# A nanobody interface with an alphaproteobacterial regulator

## The starting complex

The starting design was a 119-residue nanobody set against a regulator protein from Alphaproteobacteria, possibly a single domain of it. All structures were generated by modelling, and the effects on binding were predicted from them rather than measured.

Target sequence: MTDSAEPTTVRRVRIMIVEDDALVALGIRCTLDELGYEVCGVAASEPEALALAGRTQPELALMDIRLRGPTDGIDTARRLRAEFGIRSVYLSAYTDHQTMSRITSTYPLGFVQKPYSAVQLRMALDLAVRRLGA

Starting nanobody: QVQLVESGGGLVQAGGSLRLSCAASGSDVGNNYMGWYRQAPGKQRELVAAILSSGTTNYADSVKGRFTISRDNAKNTVYLQMNSLKPGDTAVYYCNLKEFRGRYVLDYWGQGTQVTVSS

Computed backbone of the complex, before any changes:
């Protein structure tokens, strides 16, 4: 009889960062590294995010709402969920009624208002990872 | 020890149907993420369907409307009903159970079952 085709693994939850400002993305990556989370990559646009998701299969995305180009982070999050089942924690400096309604429709894992501390980001991520699979 | 055993694969003509089963032991299907993935030769493994502990489901766009994931908690078994099969659905199908433990995940896989759809 053959052995199992796939070994069981214990691994870290993989987080993708979607942020078009390279310095902001680096800061987020450094904060996540210090907090012990695994960053599987950084995407600066929707096409990059979709390609990265296919390659790395993250469990969640940290999603800046503002992205350069014709689509924003909320549109990107919707696509990530529809195509890969990936849910998002949003990072935003400003949120009006229409924007919050759009965010809610993507079945989010959380929301962090900018500016935020490392502690606030950690708390949001800790809550988000407890909701994975639920 | 968690074990996942897939069954129900086989050869079917295009347009036909198959039902895959994944019997789990050592962990409850109703309390965890359960997913079906597939991998065709030369391609990356891709998510086909998932059912969350809440009962919420998610499907790859390529199978929406044709495939249905379900579970029977009493039998600790997850199913994938595959209708209107196409040759492009040919792959090894894997059952996946994920136990999320904060920033860690215990990721369990079955051995896979072959599905072949002939034209």
């Amino acid at each position: 009889m053959t052995d199992s085709a796939e070994p069981t693994t214990v691994r870290r939850v993989r987080i993708m960062i979607v942020e078009d400002d390279a310095l902001v993305a680096l800061g987020i990556r450094c904060t996540l590294d210090e907090l012990g989370y695994e960053v599987c990559g950084v995407a600066a646009s929707e096409p990059e995010a979709l390609a990265l998701a296919g390659r790395t299969q993250p469990e969640l995305a940290l999603m800046d709402i503002r992205l350069r180009g014709p689509t924003d982070g909320i549109d990107t999050a919707r696509r990530l969920r529809a195509e890969f089942g990936i849910r998002s924690v949003y990072l935003s400096a400003y949120t009006d009624h229409q924007t919050m309604s759009r965010i809610t429709s993507t079945y989010p894992l959380g929301f962090v208002q900018k500016p935020y501390s490392a502690v606030q980001l950690r708390m949001a991520l800790d809550l988000a990872v407890r909701r994975l699979g639920a | 020890q968690v074990q996942l055993v897939e069954s129900g694969g086989g050869l079917v003509q295009a347009g036909g149907s198959l039902r895959l089963s994944c019997a789990a032991s050592g962990s409850d299907v109703g309390n965890n993420y359960m997913g079906w993935y597939r991998q065709a030769p030369g391609k990356q493994r891709e998510l086909v369907a998932a059912i969350l502990s809440s009962g919420t489901t998610n499907y790859a766009d390529s199978v929406k409307g044709r495939f249905t994931i379900s579970r029977d908690n009493a039998k600790n078994t997850v199913y994938l009903q595959m209708n209107s099969l196409k040759p492009g659905d040919t792959a090894v199908y894997y059952c996946n159970l994920k136990e999320f433990r904060g920033r860690y995940v215990l990721d369990y896989w079955g051995q896979g079952t072959q599905v072949t759809v002939s034209s």

Residues are numbered sequentially along each chain, not by an antibody scheme. The binder's CDR3 lay along the target's N-terminal strand, with Arg103, Val105 and Asp107 forming backbone hydrogen bonds to target Val13, Arg11 and Thr9, respectively. Binder Phe100 rested against target Glu59, Leu132 and Gly133, and CDR2 held the target's C-terminal Gly133 and Ala134. In the framework, Leu47 met target Phe84.

Each design was made from, and compared with, the best one so far, called the parent. Replaced residues always belong to the binder.

## The CDR3 strand and CDR2 tip

Design 1 had valine in place of Arg103, which paired with target Val13, hydrogen-bonded to the Leu35 backbone and leaned on Tyr37. Predicted affinity was essentially unchanged, and the parent was kept. Valine preserved the pairing and lay against target Gly36 and Tyr37, so nonpolar contact may have offset the lost hydrogen bond.

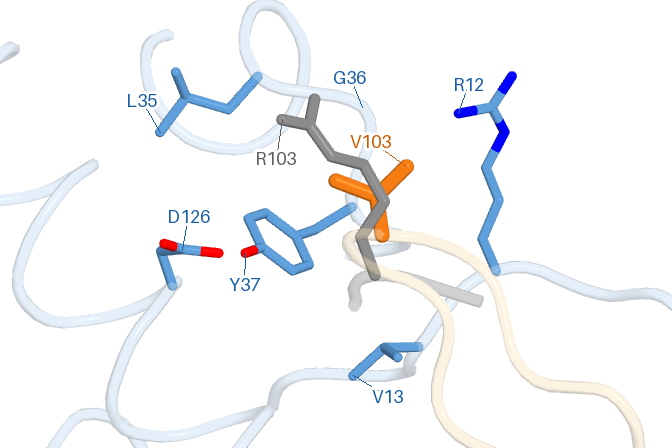
Valine (orange) in place of Arg103 (gray), beside target Val13, Leu35, Gly36 and Tyr37 (blue). Here and below, any dashes link polar atoms that lie close in one sampled model; a bond that most other predictions lack is treated as absent in the text.

Design 2 combined tyrosine in place of Thr56 with tryptophan in place of both Lys98 and Tyr104. The threonine had grazed target Arg81 and Tyr107, the lysine sat near the like-charged Arg11, and the tyrosine lay against Arg12. Predicted affinity fell sharply. No reliable binding mode emerged; the added bulk may have crowded the interface, but no single replacement could be blamed.

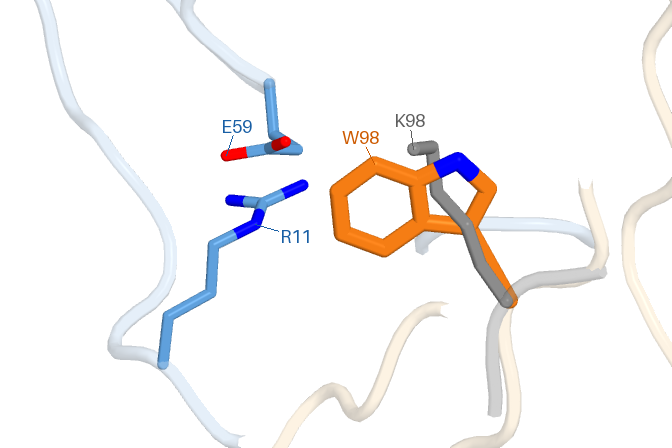
Tryptophan in place of Lys98, overlaid on the parent's pose near target Arg11 and Glu59.

Design 3 carried only isoleucine in place of Val105, which met target Arg11 through both backbone and side chain. The result was a large predicted loss. The complex could not be modelled confidently, suggesting little room here for even one more carbon.

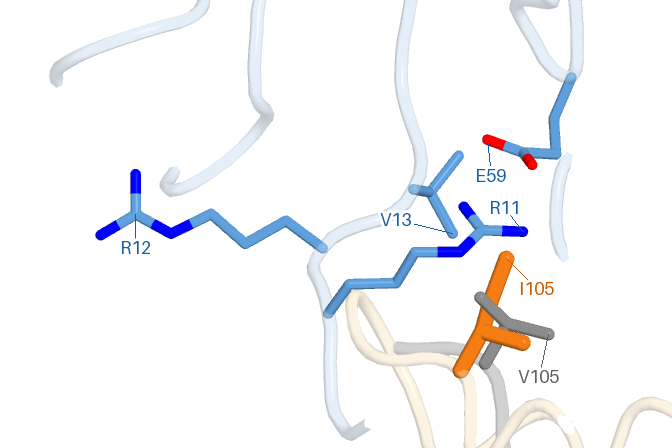
Isoleucine in place of Val105, with target Arg11, Arg12, Val13 and Glu59.

Design 4 had isoleucine in place of Thr56, methionine in place of Tyr104 and asparagine in place of Val105, altering the light CDR2 contact and the residues facing target Arg12 and Arg11. This was predicted to diminish binding greatly. No dependable pose was found. Asparagine is polar and less suited to strands than valine, although its effect was not isolated.

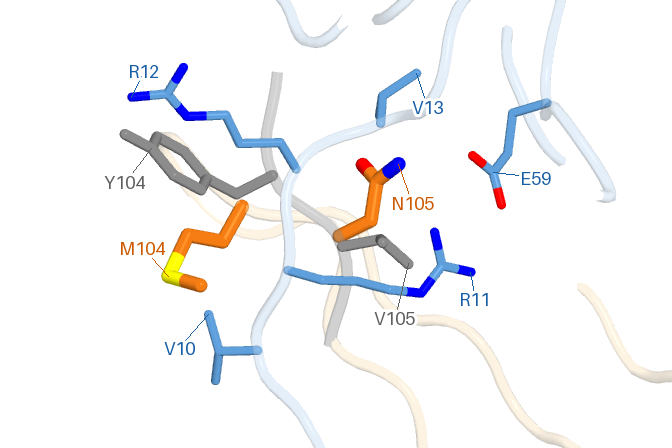
Methionine in place of Tyr104 and asparagine in place of Val105, overlaid on the parent's pose along target Val10 to Val13.

Design 5 put threonine in place of Leu52, which covered target Gly133 and Ala134. Predicted affinity fell. Threonine still reached Gly133 and hydrogen-bonded to the Ala134 backbone, but that bond apparently did not make up for leucine's larger nonpolar surface.

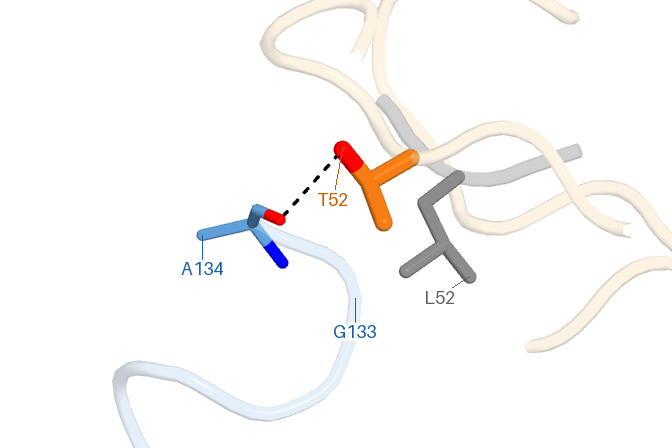
Threonine in place of Leu52, beside target Gly133 and Ala134.

Design 6 introduced aspartate in place of Lys98, proline in place of Arg103 and aspartate in place of Tyr104, all in the region facing target Arg11 to Val13. A large predicted loss followed, and the binder's placement became uncertain. Acids might seem suited to the target's arginines, but proline's missing backbone NH or the loss of the aromatic ring could have outweighed any attraction.

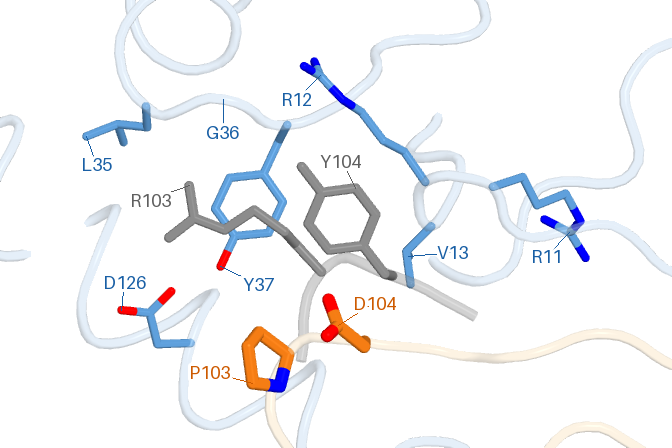
Proline in place of Arg103 and aspartate in place of Tyr104, overlaid on the parent's pose near target Arg11, Arg12, Val13 and Tyr37.

Design 7 had leucine in place of Ser53, isoleucine in place of Leu106 and histidine in place of Tyr108. The serine had hydrogen-bonded to target Gly133, while the other two contacted Val10 and Thr8, respectively. The combination was predicted to diminish binding. Histidine gained a hydrogen bond to Thr8, but Ile106 made only glancing contacts, and binder residues 52 to 54 largely released the target's C terminus, a plausible source of the loss.

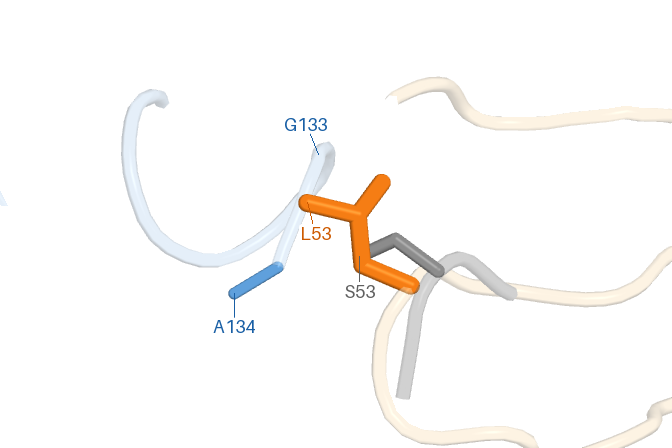
Leucine in place of Ser53, near target Gly133 and Ala134.

Design 8 placed serine alone in place of Asp107, which paired with the target Thr9 backbone and formed a salt bridge with Arg11. Predicted affinity dropped steeply, with no trustworthy pose. Serine can make the same backbone bonds, so the missing charge was the likely cause.

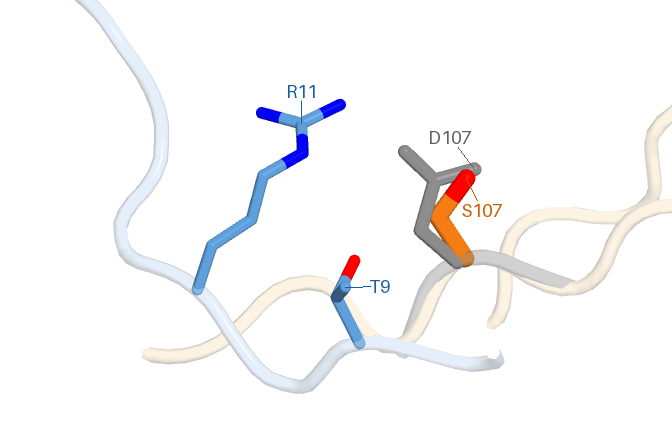
Serine in place of Asp107, overlaid on the parent's pose beside target Thr9 and Arg11.

Design 9 had histidine in place of Asn32, a CDR1 residue without steady target contact, and isoleucine in place of both strand-pairing residues Arg103 and Val105. It gave a large predicted loss and no well-defined complex. Ile105 had done the same alone, so little could be learned about the other replacements.

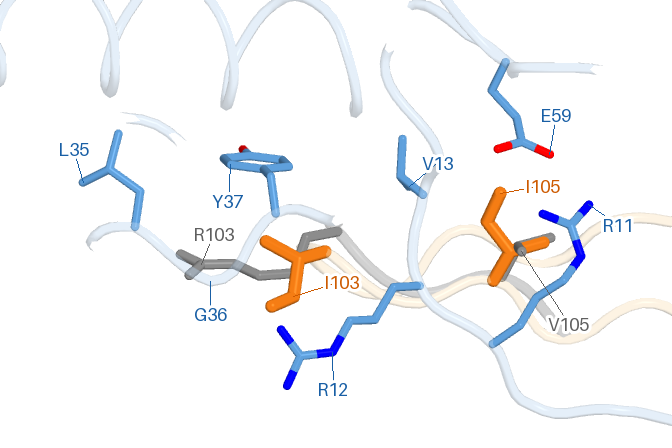
Isoleucine in place of Arg103 and Val105, with target Arg11, Val13 and Tyr37.

## The CDR2 flank

Design 10 had histidine in place of Tyr59, which only brushed target Ala82. Predicted affinity rose, and this design became the parent. Histidine made the same faint contact, leaving the gain unexplained.

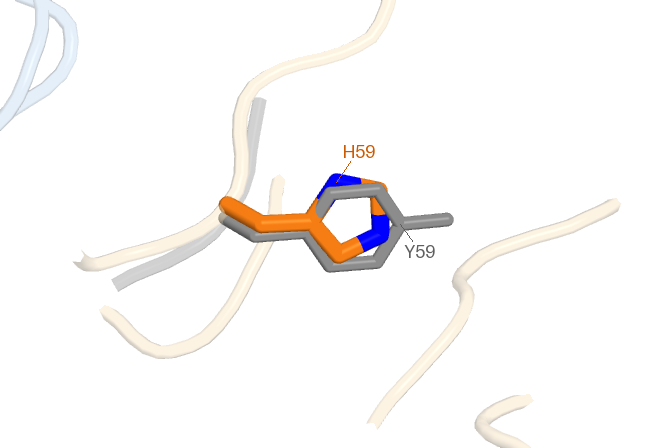
Histidine in place of Tyr59, with no target residue close enough to be drawn.

Design 11 combined aspartate in place of Asn58, tyrosine back in place of His59 and isoleucine in place of Tyr108. Asn58 had hydrogen-bonded to the target Arg81 backbone, His59 skimmed Ala82 and Tyr108 met Thr8. The set was predicted to boost binding and was carried forward. Asp58 formed a salt bridge with Arg81, Ile108 kept the Thr8 contact and Tyr59 had no steady partner. The charge pair was an attractive explanation, but it was not isolated, and framework contacts also shifted.

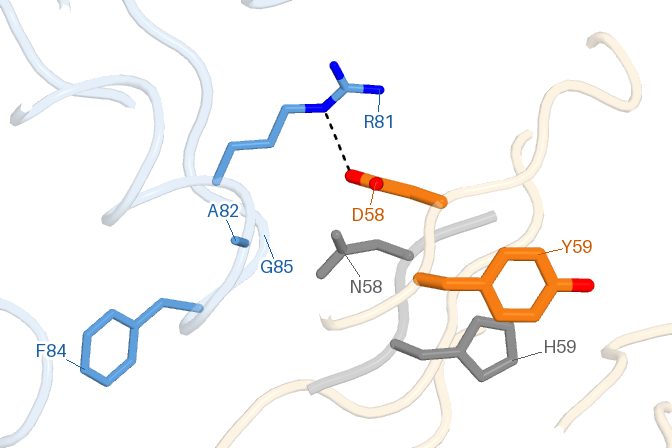
Aspartate in place of Asn58 and tyrosine in place of His59, near target Arg81, Ala82 and Phe84.

## CDR1 and the neighboring loops

Design 12 had leucine in place of Tyr33, isoleucine in place of Arg103 and tyrosine in place of Leu106. The old residues touched target Gly133, the patch around Val13 and Tyr37, and Thr8 and Val10, respectively. Predicted affinity fell markedly. Without a credible pose, the loss could not be traced to any one site.

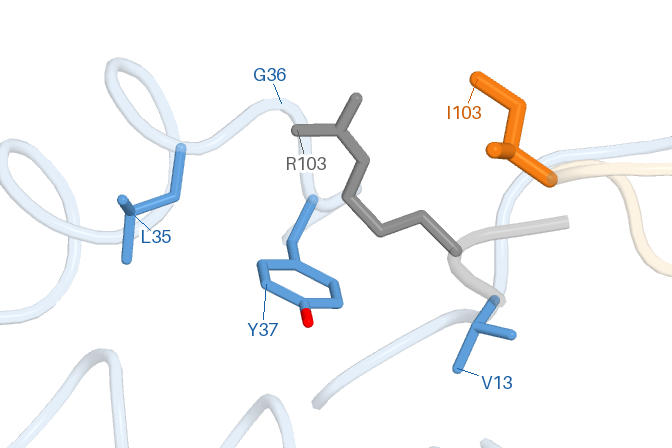
Isoleucine in place of Arg103, overlaid on the parent's pose near target Val13, Leu35, Gly36 and Tyr37.

Design 13 put leucine in place of Asn31 and histidine in place of Asn32, neither of which had a steady contact, and valine in place of Arg103 beside target Val13 and Tyr37. A predicted gain made it the new parent. Leu31 remained unengaged, His32 grazed target Gly133 and Val103 lay against Gly36 and Tyr37, while binder Phe100 also reached target Val129. Since valine alone had been neutral, the gain may have depended on the CDR1 replacements or the altered parent.

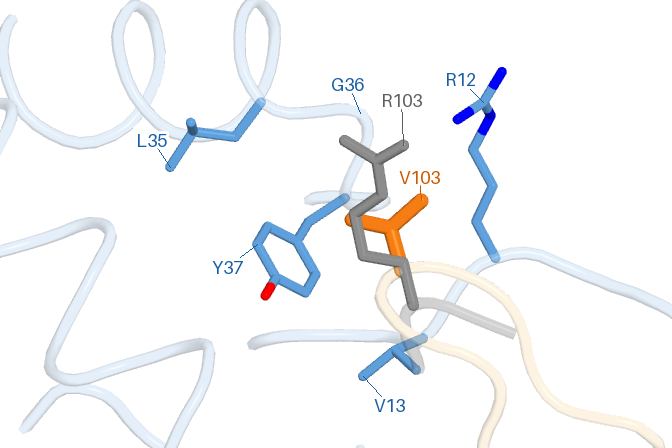
Valine in place of Arg103, beside target Val13, Gly36 and Tyr37.

Design 14 had arginine in place of Tyr33, leucine in place of Ser53 and proline in place of Gly102. Tyr33 had skimmed target Leu132 and Gly133, Ser53 hydrogen-bonded to Gly133, and Gly102 lightly touched Val13, Tyr37 and Val129. Predicted affinity declined. Proline reached target Asp126 and arginine grazed Gly133. Leu53 kept the backbone pairing but lacked serine's side-chain hydrogen bond, which may have contributed, as might a stiffer CDR3 turn.

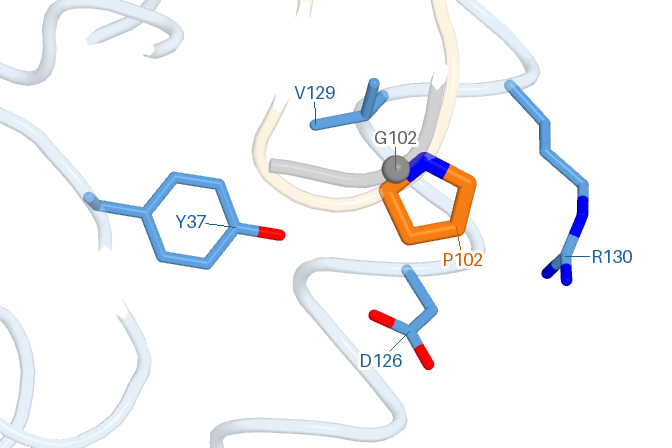
Proline in place of Gly102, near target Tyr37, Asp126 and Val129.

## The strand pairing and its flanking charges

Design 15 introduced glutamate in place of Asp58, the partner of target Arg81; proline in place of Val103, paired with Val13; and tyrosine in place of Ile108, which now just brushed Thr9. The predicted loss was large. The salt bridge and the contacts at position 103 persisted, and Tyr108 grazed target Pro7 and Thr8. Binder Tyr104 left target Val10, hinting at a shifted strand, but the contacts scarcely explained so large an effect.

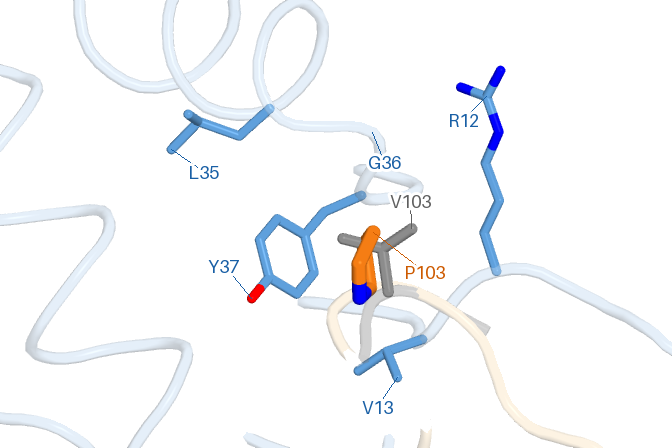
Proline in place of Val103, beside target Val13, Gly36 and Tyr37.

Design 16 had only alanine in place of Val105, which in this parent touched both target Arg11 and Val13. This was predicted to diminish binding substantially. Alanine kept the backbone pairing and Arg11 contact but no longer reached Val13. Together with the isoleucine result, this suggested a site closely fitted to valine.

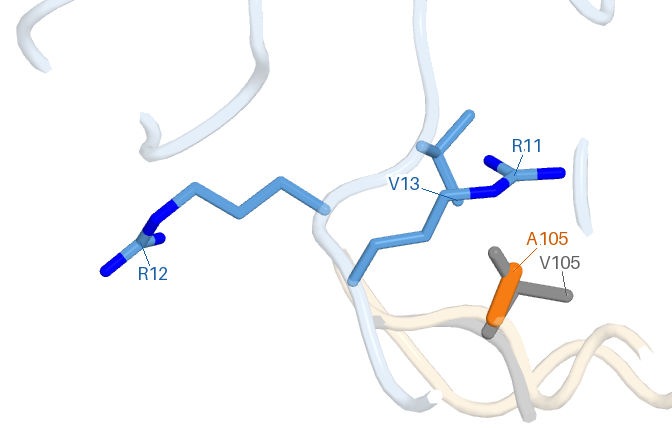
Alanine in place of Val105, with target Arg11, Arg12 and Val13.

Design 17 had glycine in place of Ser54 and glutamate in place of both Gly102 and Asp107. Ser54 had hydrogen-bonded to target Ala134, Gly102 sat lightly near Val13, Tyr37 and Val129, and Asp107 engaged Thr9 and Arg11. Predicted affinity fell. Glu107 kept the backbone bond and salt bridge, and Glu102 made only faint contacts. Gly54 lost the bonds to Ala134, so a looser hold on the target's C terminus may have contributed.

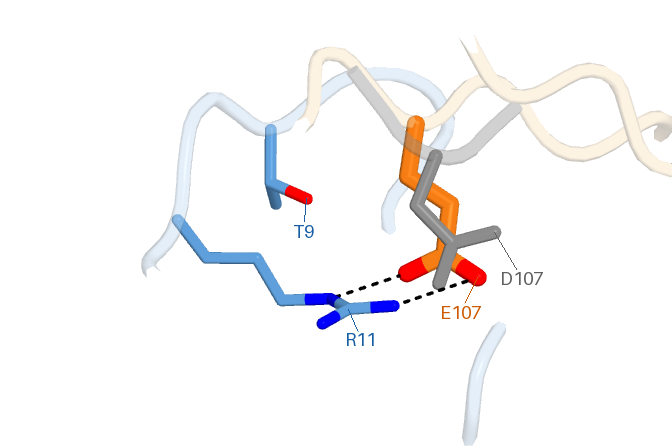
Glutamate in place of Asp107, beside target Thr9 and Arg11.

## The complete interface

Design 13 was the best overall, with a confidently modelled interface and a large predicted gain over the start. It differed from the starting nanobody by Leu31, His32, Asp58, Val103 and Ile108.

Final nanobody: QVQLVESGGGLVQAGGSLRLSCAASGSDVGLHYMGWYRQAPGKQRELVAAILSSGTTDYADSVKGRFTISRDNAKNTVYLQMNSLKPGDTAVYYCNLKEFRGVYVLDIWGQGTQVTVSS

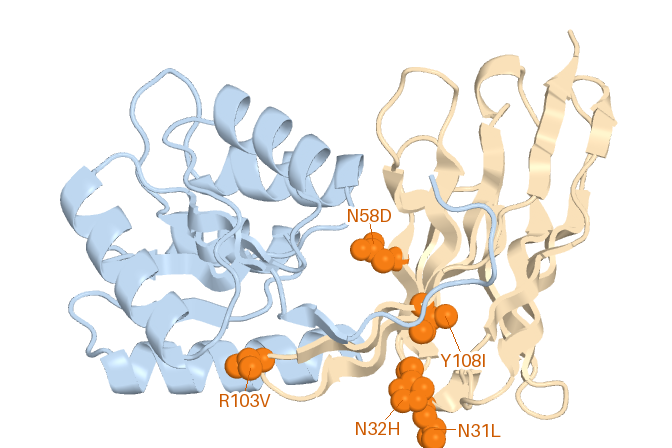
The final complex, with the target pale blue, the binder pale orange and side chains that differ from the start as orange spheres.

The predictions favored a binder whose CDR3 paired with target Thr9 to Val13. The clearest preferences were valine at binder position 105, where both isoleucine and alanine brought large predicted losses, and an acid at 107 facing target Arg11. Position 103 accepted arginine or valine. Tyr104 against target Arg12 and Phe100 against the C-terminal helix also carried the interface, although neither was tested alone.

In CDR2, the predictions favored nonpolar Leu52 over threonine and, less certainly, serines at 53 and 54 to bond with target Gly133 and Ala134, plus Asp58 opposite target Arg81. They argued against resizing Val105, neutralizing Asp107 or loosening the hold on the target's C terminus. Proline or isoleucine at 103 and leucine at 53 appeared only in combinations with predicted losses, so they warranted caution without being individually ruled out.